Mutating a minibinder against a Thalassomonas Hpt domain-containing protein

The target was an Hpt domain-containing protein from Thalassomonas.

Target sequence: MLDLYMQQSRLYLDEISAAVTEDSQDKWQDRCHKMKGAAGSIGLKQLHAKLVVAEKFTEGQNQKRQLLTEILALNDSAVAAFKSWLEQL

Starting binder sequence: SEEEKKKIEKKVLKAMADFLEHFSGDFFLEALVEHEGSRAAKILFELAGLTLEEMKEKVKKNPNFAEDLVKKLLAQ

Predicted complex (target, then binder):
Amino acid sequence: MLDLYMQQSRLYLDEISAAVTEDSQDKWQDRCHKMKGAAGSIGLKQLHAKLVVAEKFTEGQNQKRQLLTEILALNDSAVAAFKSWLEQL
Amino acid sequence: SEEEKKKIEKKVLKAMADFLEHFSGDFFLEALVEHEGSRAAKILFELAGLTLEEMKEKVKKNPNFAEDLVKKLLAQ
Repeated sequence: MLDLYMQQSRLYLDEISAAVTEDSQDKWQDRCHKMKGAAGSIGLKQLHAKLVVAEKFTEGQNQKRQLLTEILALNDSAVAAFKSWLEQL
Repeated sequence: SEEEKKKIEKKVLKAMADFLEHFSGDFFLEALVEHEGSRAAKILFELAGLTLEEMKEKVKKNPNFAEDLVKKLLAQ
């Protein structure tokens, strides 16, 4: 389950990053929506809440780049916490 | 030794608390079912005094139950 999420989230996060570079509001919203669904499906409550806000975010590239940095940090922390627990099993 | 046992228990409980900070109680239960025989699962159930089935019932009634439980056990 974690491996599938990591593969899927990497795809969507790369596309969100591309949307920032392309300055595409439509792509940003669509890919944030998809990433929100992925996070929600495995109960990532903090990341899901962040993506609810991000999906509706309409500020410029610099502000979106900052928001994406926060999303990436939350995702990395969640994956690290999951891996750390698996090591205790 | 008892000191070593408590250090292991705290390490396991901290990893669970960190997990529950990010993941829902329902997903935590799915992971516990997948690893039911693990050392981590045994530690949790022994310290909590609950079976897996009792844990499932409590989490259904209170989505925050698992996180609250683990934090309480860590504080001891």

All structures were predicted, and the binding outcomes were computed from them rather than measured.

In the first step, H22F/F27W/S38V brought a large loss in predicted binding relative to the starting design. The binder's His22 had hydrogen-bonded to target Ser77, Phe27 had rested against target Met1, Ile42 and Phe82, and Ser38 against target Leu89. Phenylalanine cannot make that hydrogen bond, but the variant could not be placed reliably on the target, so the cause stayed open.

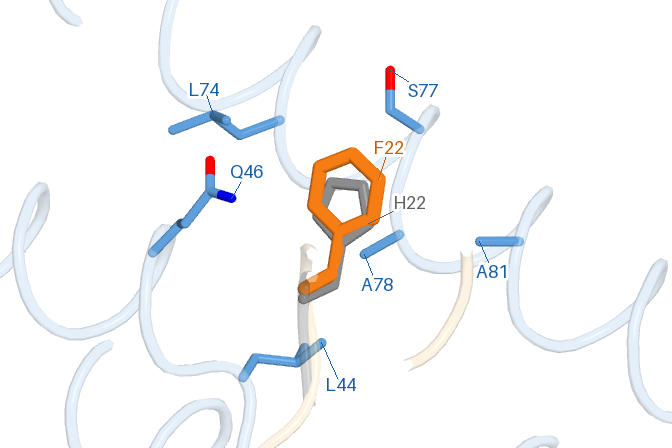
H22F, with the old side chain in gray, the new one in orange, and target residues including Ser77 and Ala78 in blue. Only one of the repeated predictions is pictured each time, with dashes for its possible hydrogen bonds; the text counts only contacts that most of the models share.

According to the prediction, E4K/L20F/H22N bound far worse than the starting design. In the binder's first helix, Glu4 had made no lasting contact, while Leu20 and His22 had both used their backbones to hydrogen-bond to target Lys45. Again no trustworthy complex emerged. Both steps had replaced His22, though neither isolated it.

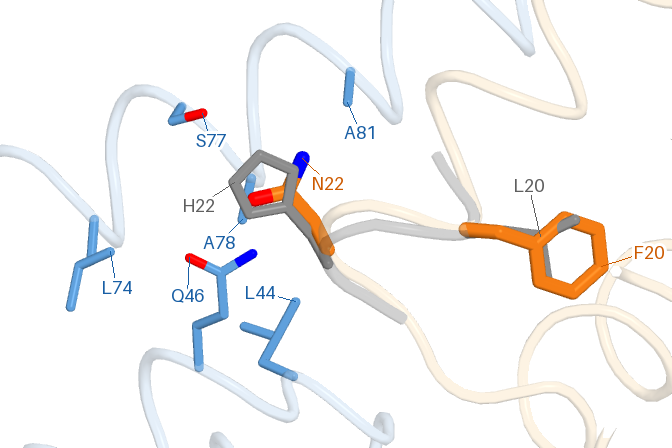
H22N and L20F, shown with target Leu44, Gln46, Ser77 and Ala78.

Predicted affinity went down with H35L. The histidine, in the binder's second helix, had leaned on target Leu89, and leucine did so too, but binder Ala40 lost its own contact with Leu89. The branched side chain may have disturbed the fit around the target's C-terminus despite being more hydrophobic.

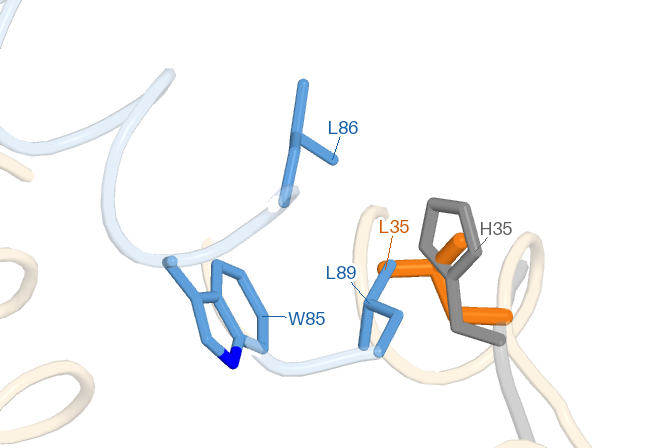
H35L beside target Trp85, Leu86 and Leu89.

For F19L, modelled affinity was higher than at the start, and this variant became the running best. Leucine, in the first helix, met the same target rings as the phenylalanine, Phe82 and Trp85, while binder Phe28 came away from Trp85. A smaller hydrophobic side chain perhaps sat more comfortably against those rings.

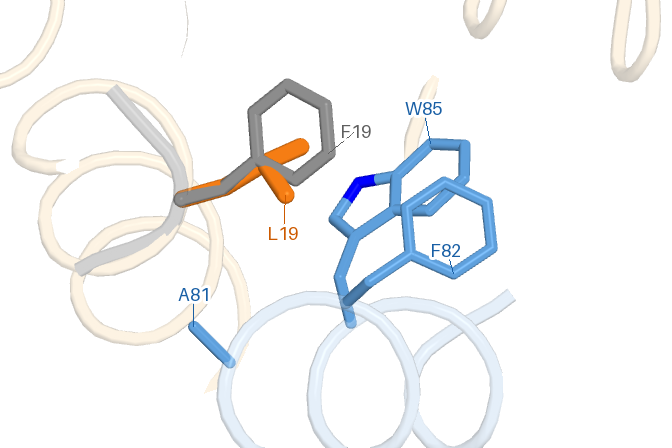
F19L with target Ala81, Phe82 and Trp85.

Adding F23H gave a large loss in computed binding against the running best. From the loop after the binder's first helix, Phe23 had reached a nonpolar patch formed by target Ile42, Leu44, Ala78 and Phe82. Histidine gained a hydrogen bond to the Ile42 backbone but let go of Ala78. That bond probably could not repay the cost of burying a more polar ring.

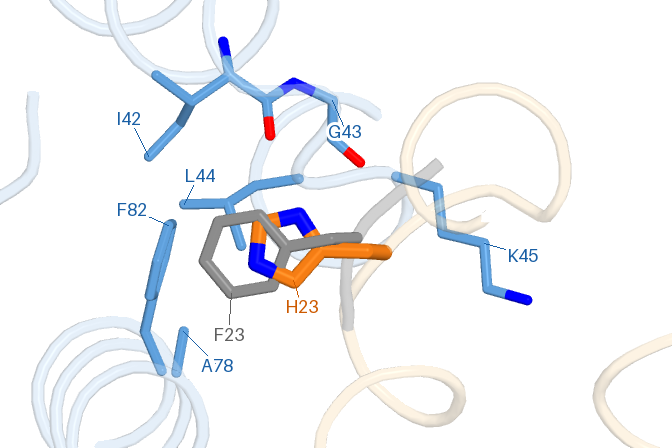
F23H among target Ile42, Leu44, Ala78 and Phe82.

A15P/L19F/H35N was predicted to bind far worse than the running best. Pro15 pressed on target Trp85 and Gln88, which alanine had only grazed, while binder positions 19 and 35 kept their partners. Target Gln88 lost its contact with binder Lys11 and its hydrogen bonds from binder Arg39. The step undid the favorable F19L, and proline may also have distorted the first helix.

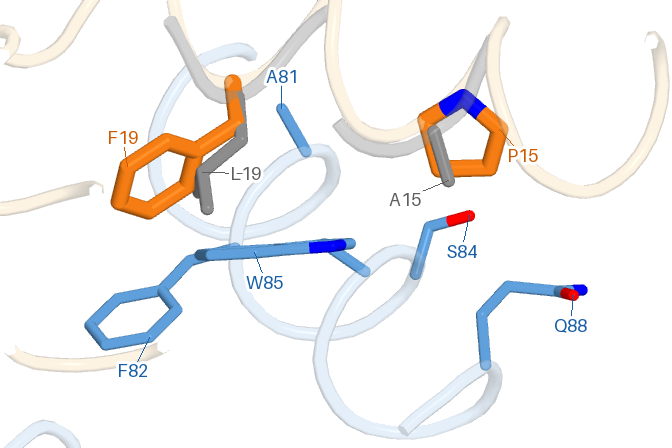
L19F and A15P with target Phe82, Trp85 and Gln88.

Expected affinity fell sharply with M16I/F27L/R39F. Binder Met16 had lain against target Trp85, Phe27 against target Met1, Ile42 and Phe82, and Arg39, in the third helix, had hydrogen-bonded to target Gln88. Losing an aromatic ring at 27 or the hydrogen-bond donors at 39 could have mattered, but the modelled complex was too uncertain to tell.

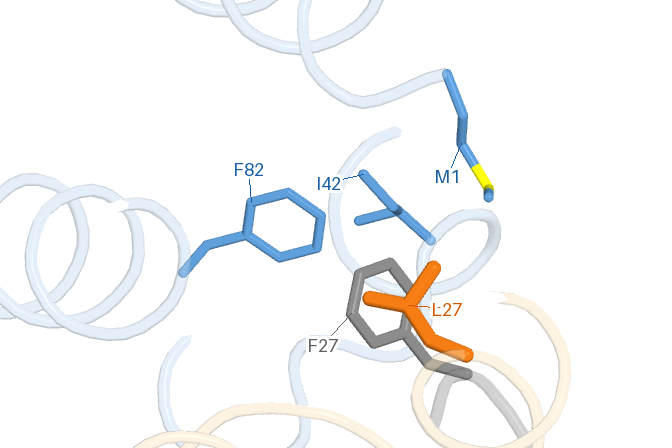
F27L with target Met1, Ile42 and Phe82.

For K11N/V12Q/S24Y, predicted affinity was far lower than that of the running best. Binder Lys11 had rested on target Gln88, which Val12 only brushed, and the loop residue Ser24 had paired backbone to backbone with target Gly43. Tyrosine might have crowded so close an approach, although there was no dependable arrangement of the chains to inspect.

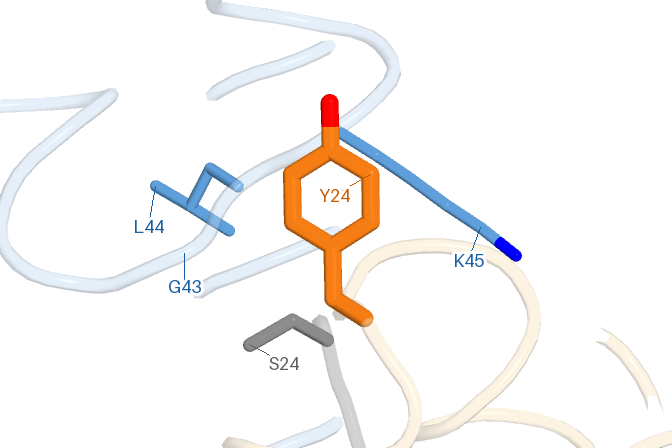
S24Y beside target Gly43, Leu44 and Lys45.

E21N came out about level with the running best in predicted binding and was not carried forward. This first-helix position kept its backbone hydrogen bond to target Gln46, and asparagine added one from its side chain. Such a bond may do little more than replace one with water.

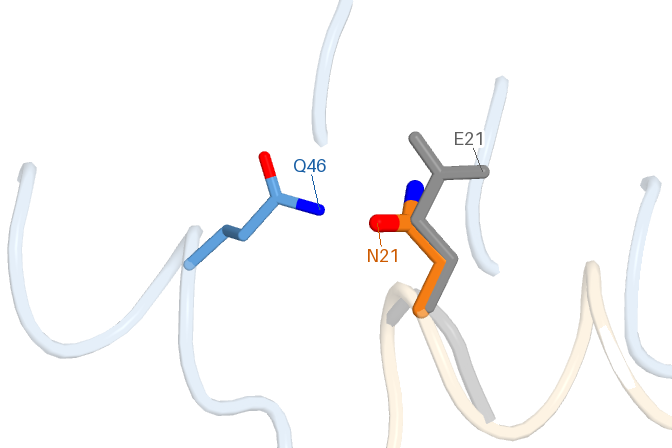
E21N next to target Gln46.

According to the prediction, S24D bound better than the running best, and it was kept alongside F19L. Aspartate sat against target Gly43 with the same backbone hydrogen bond as serine, so the contacts did not explain the gain. Attraction to the nearby target Lys45 or a steadier binder loop were both possibilities.

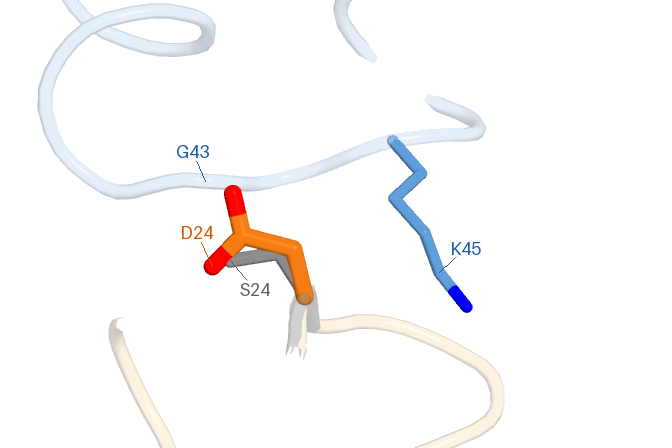
S24D with target Gly43 and Lys45.

Computed affinity dropped steeply with E21K/H22Q/D24S. The backbone hydrogen bonds to target Gln46, Lys45 and Gly43 all survived. Gln22 hydrogen-bonded to target Ser77 where the histidine had packed against it, and binder Ala15 slipped off target Trp85. Reversing S24D probably contributed, as might losing the ring or putting a positive charge near target Lys45, but these effects could not be separated.

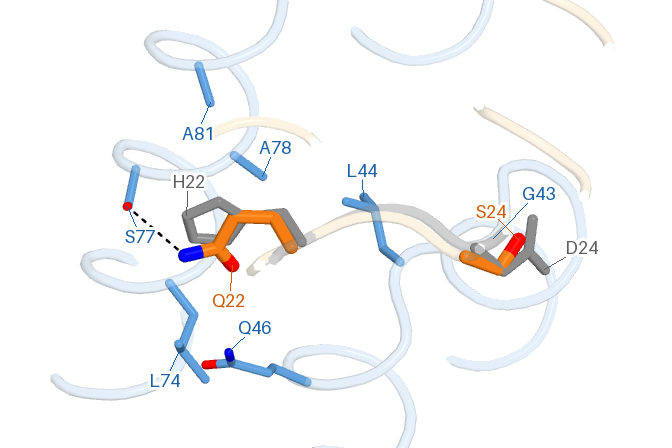
H22Q and D24S with target Gly43, Gln46, Ser77 and Ala78.

With E67S, modelled affinity was lower than that of the running best. Glu67, in the binder's fifth helix, had formed a salt bridge with target Lys45, whereas the short, neutral serine made no persistent contact. The missing charge pair was the likely reason.

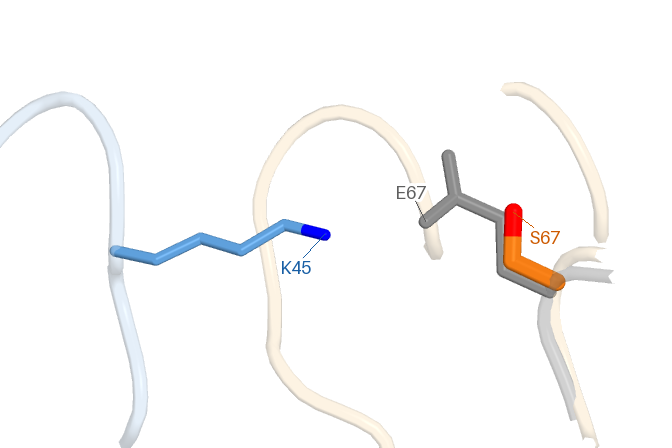
E67S and target Lys45.

A15V/L19M/D24K produced a large loss in predicted binding. Val15 extended from target Trp85 to Ser84 and Gln88, while Met19 and Lys24 kept the old partners. Elsewhere, binder Phe28 and Ala40 gained contacts, but Lys11, Glu30 and His35 parted from target Gln88, Met1 and Trp85, respectively. Extra bulk at 15 may have shifted the binder, and Lys24 may have been repelled by target Lys45.

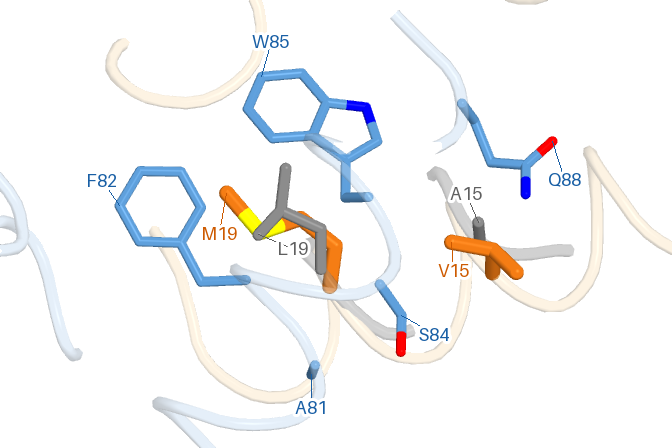
A15V and L19M with target Phe82, Ser84, Trp85 and Gln88.

K11R/M16F/E30K was predicted to bind better than the running best, and all three mutations were carried forward. Arg11 stayed on target Gln88, and Phe16 settled against target Trp85, which methionine by then only skimmed. In the second helix, Lys30 largely withdrew from target Met1 as binder Ala31 met it, while the loop's Phe23 lost target Ile42. Aromatic packing on Trp85 was an attractive explanation, but M16F was never tried alone.

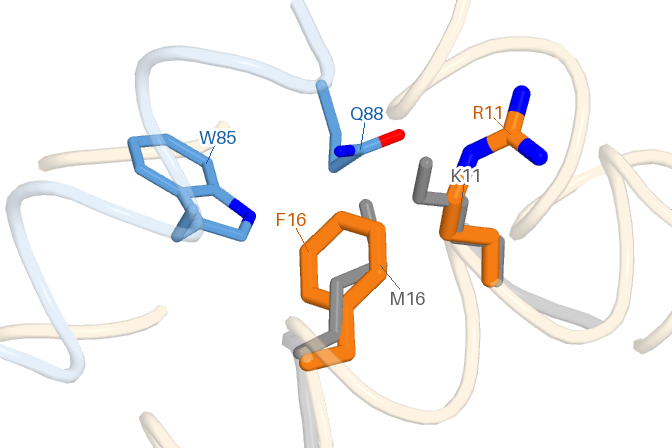
K11R and M16F with target Trp85 and Gln88.

Predicted affinity went far down with A15L/F16L/L19V. Leu15 touched target Gln88 but no longer Trp85, Leu16 stayed on Trp85, and Val19 added target Ala81 to Phe82 and Trp85. Other contacts were reshuffled, with binder Arg11 leaving target Gln88 and Phe23 trading target Leu2 for Ile42. All three positions remained hydrophobic, which suggested that shape mattered on this face of the helix.

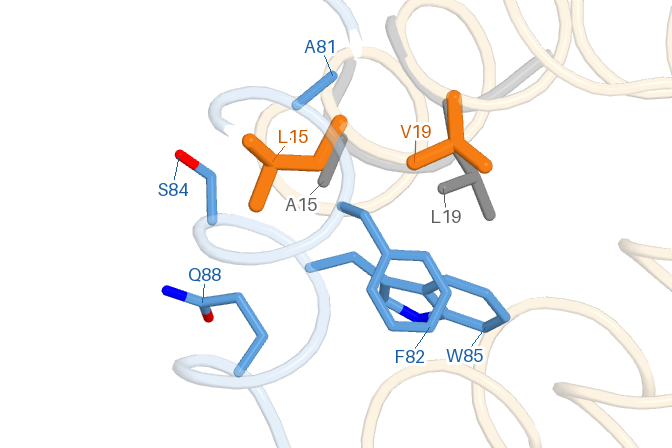
L19V and A15L with target Ala81, Phe82, Trp85 and Gln88.

For R39V, computed affinity was lower than that of the running best. Binder Arg39 had hydrogen-bonded to the side chain and backbone of target Gln88, and through its own backbone to target Leu89. Valine merely brushed Leu89, probably leaving the target's C-terminus less firmly held.

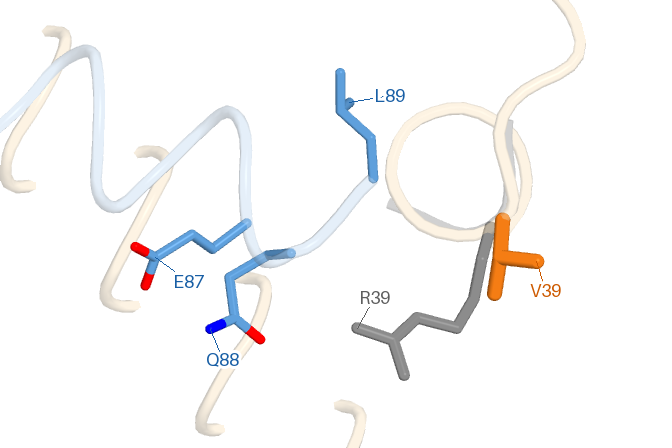
R39V with target Glu87, Gln88 and Leu89.

The best design overall carried K11R/M16F/F19L/S24D/E30K. It was predicted to bind far better than the start, with a confidently modelled interface.

Final binder sequence: SEEEKKKIEKRVLKAFADLLEHFDGDFFLKALVEHEGSRAAKILFELAGLTLEEMKEKVKKNPNFAEDLVKKLLAQ

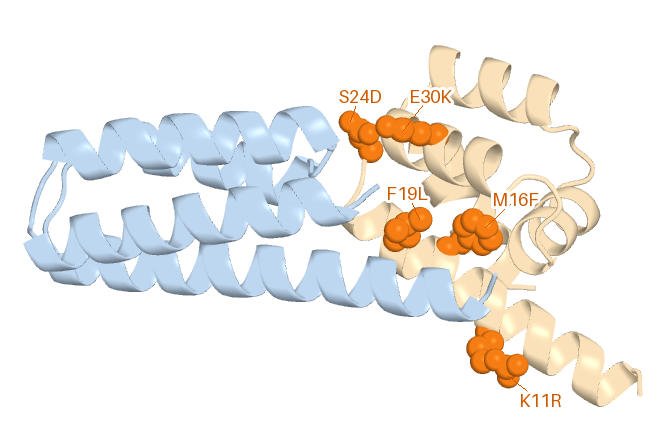
The final complex, with the target in pale blue, the binder in pale orange, and side chains that differ from the start as orange spheres.

The predictions favored a binder that covered target Phe82, Trp85 and their nonpolar neighbors with hydrophobic side chains of fitting size. Single mutations supported leucine over phenylalanine at binder position 19 and, strongly, phenylalanine over histidine at 23. Phenylalanines at 16 and 27, a small alanine at 15 and histidine at 22 also belonged to the favored interface, though the evidence for them came only from combined mutations.

Around that core, the predictions favored backbone hydrogen bonds from binder residues 20 to 22 and 24 to target Gly43, Lys45 and Gln46, with aspartate at 24. They also favored Glu67 to pair with target Lys45, Arg39 to hold target Gln88 and Leu89, and histidine over leucine at 35. The changes to avoid were a polar ring at 23, loss of the long charged side chains at 39 and 67, and, less certainly, extra bulk at 15 or replacement of His22. An added hydrogen bond or a greasier side chain was not in itself enough to raise predicted affinity.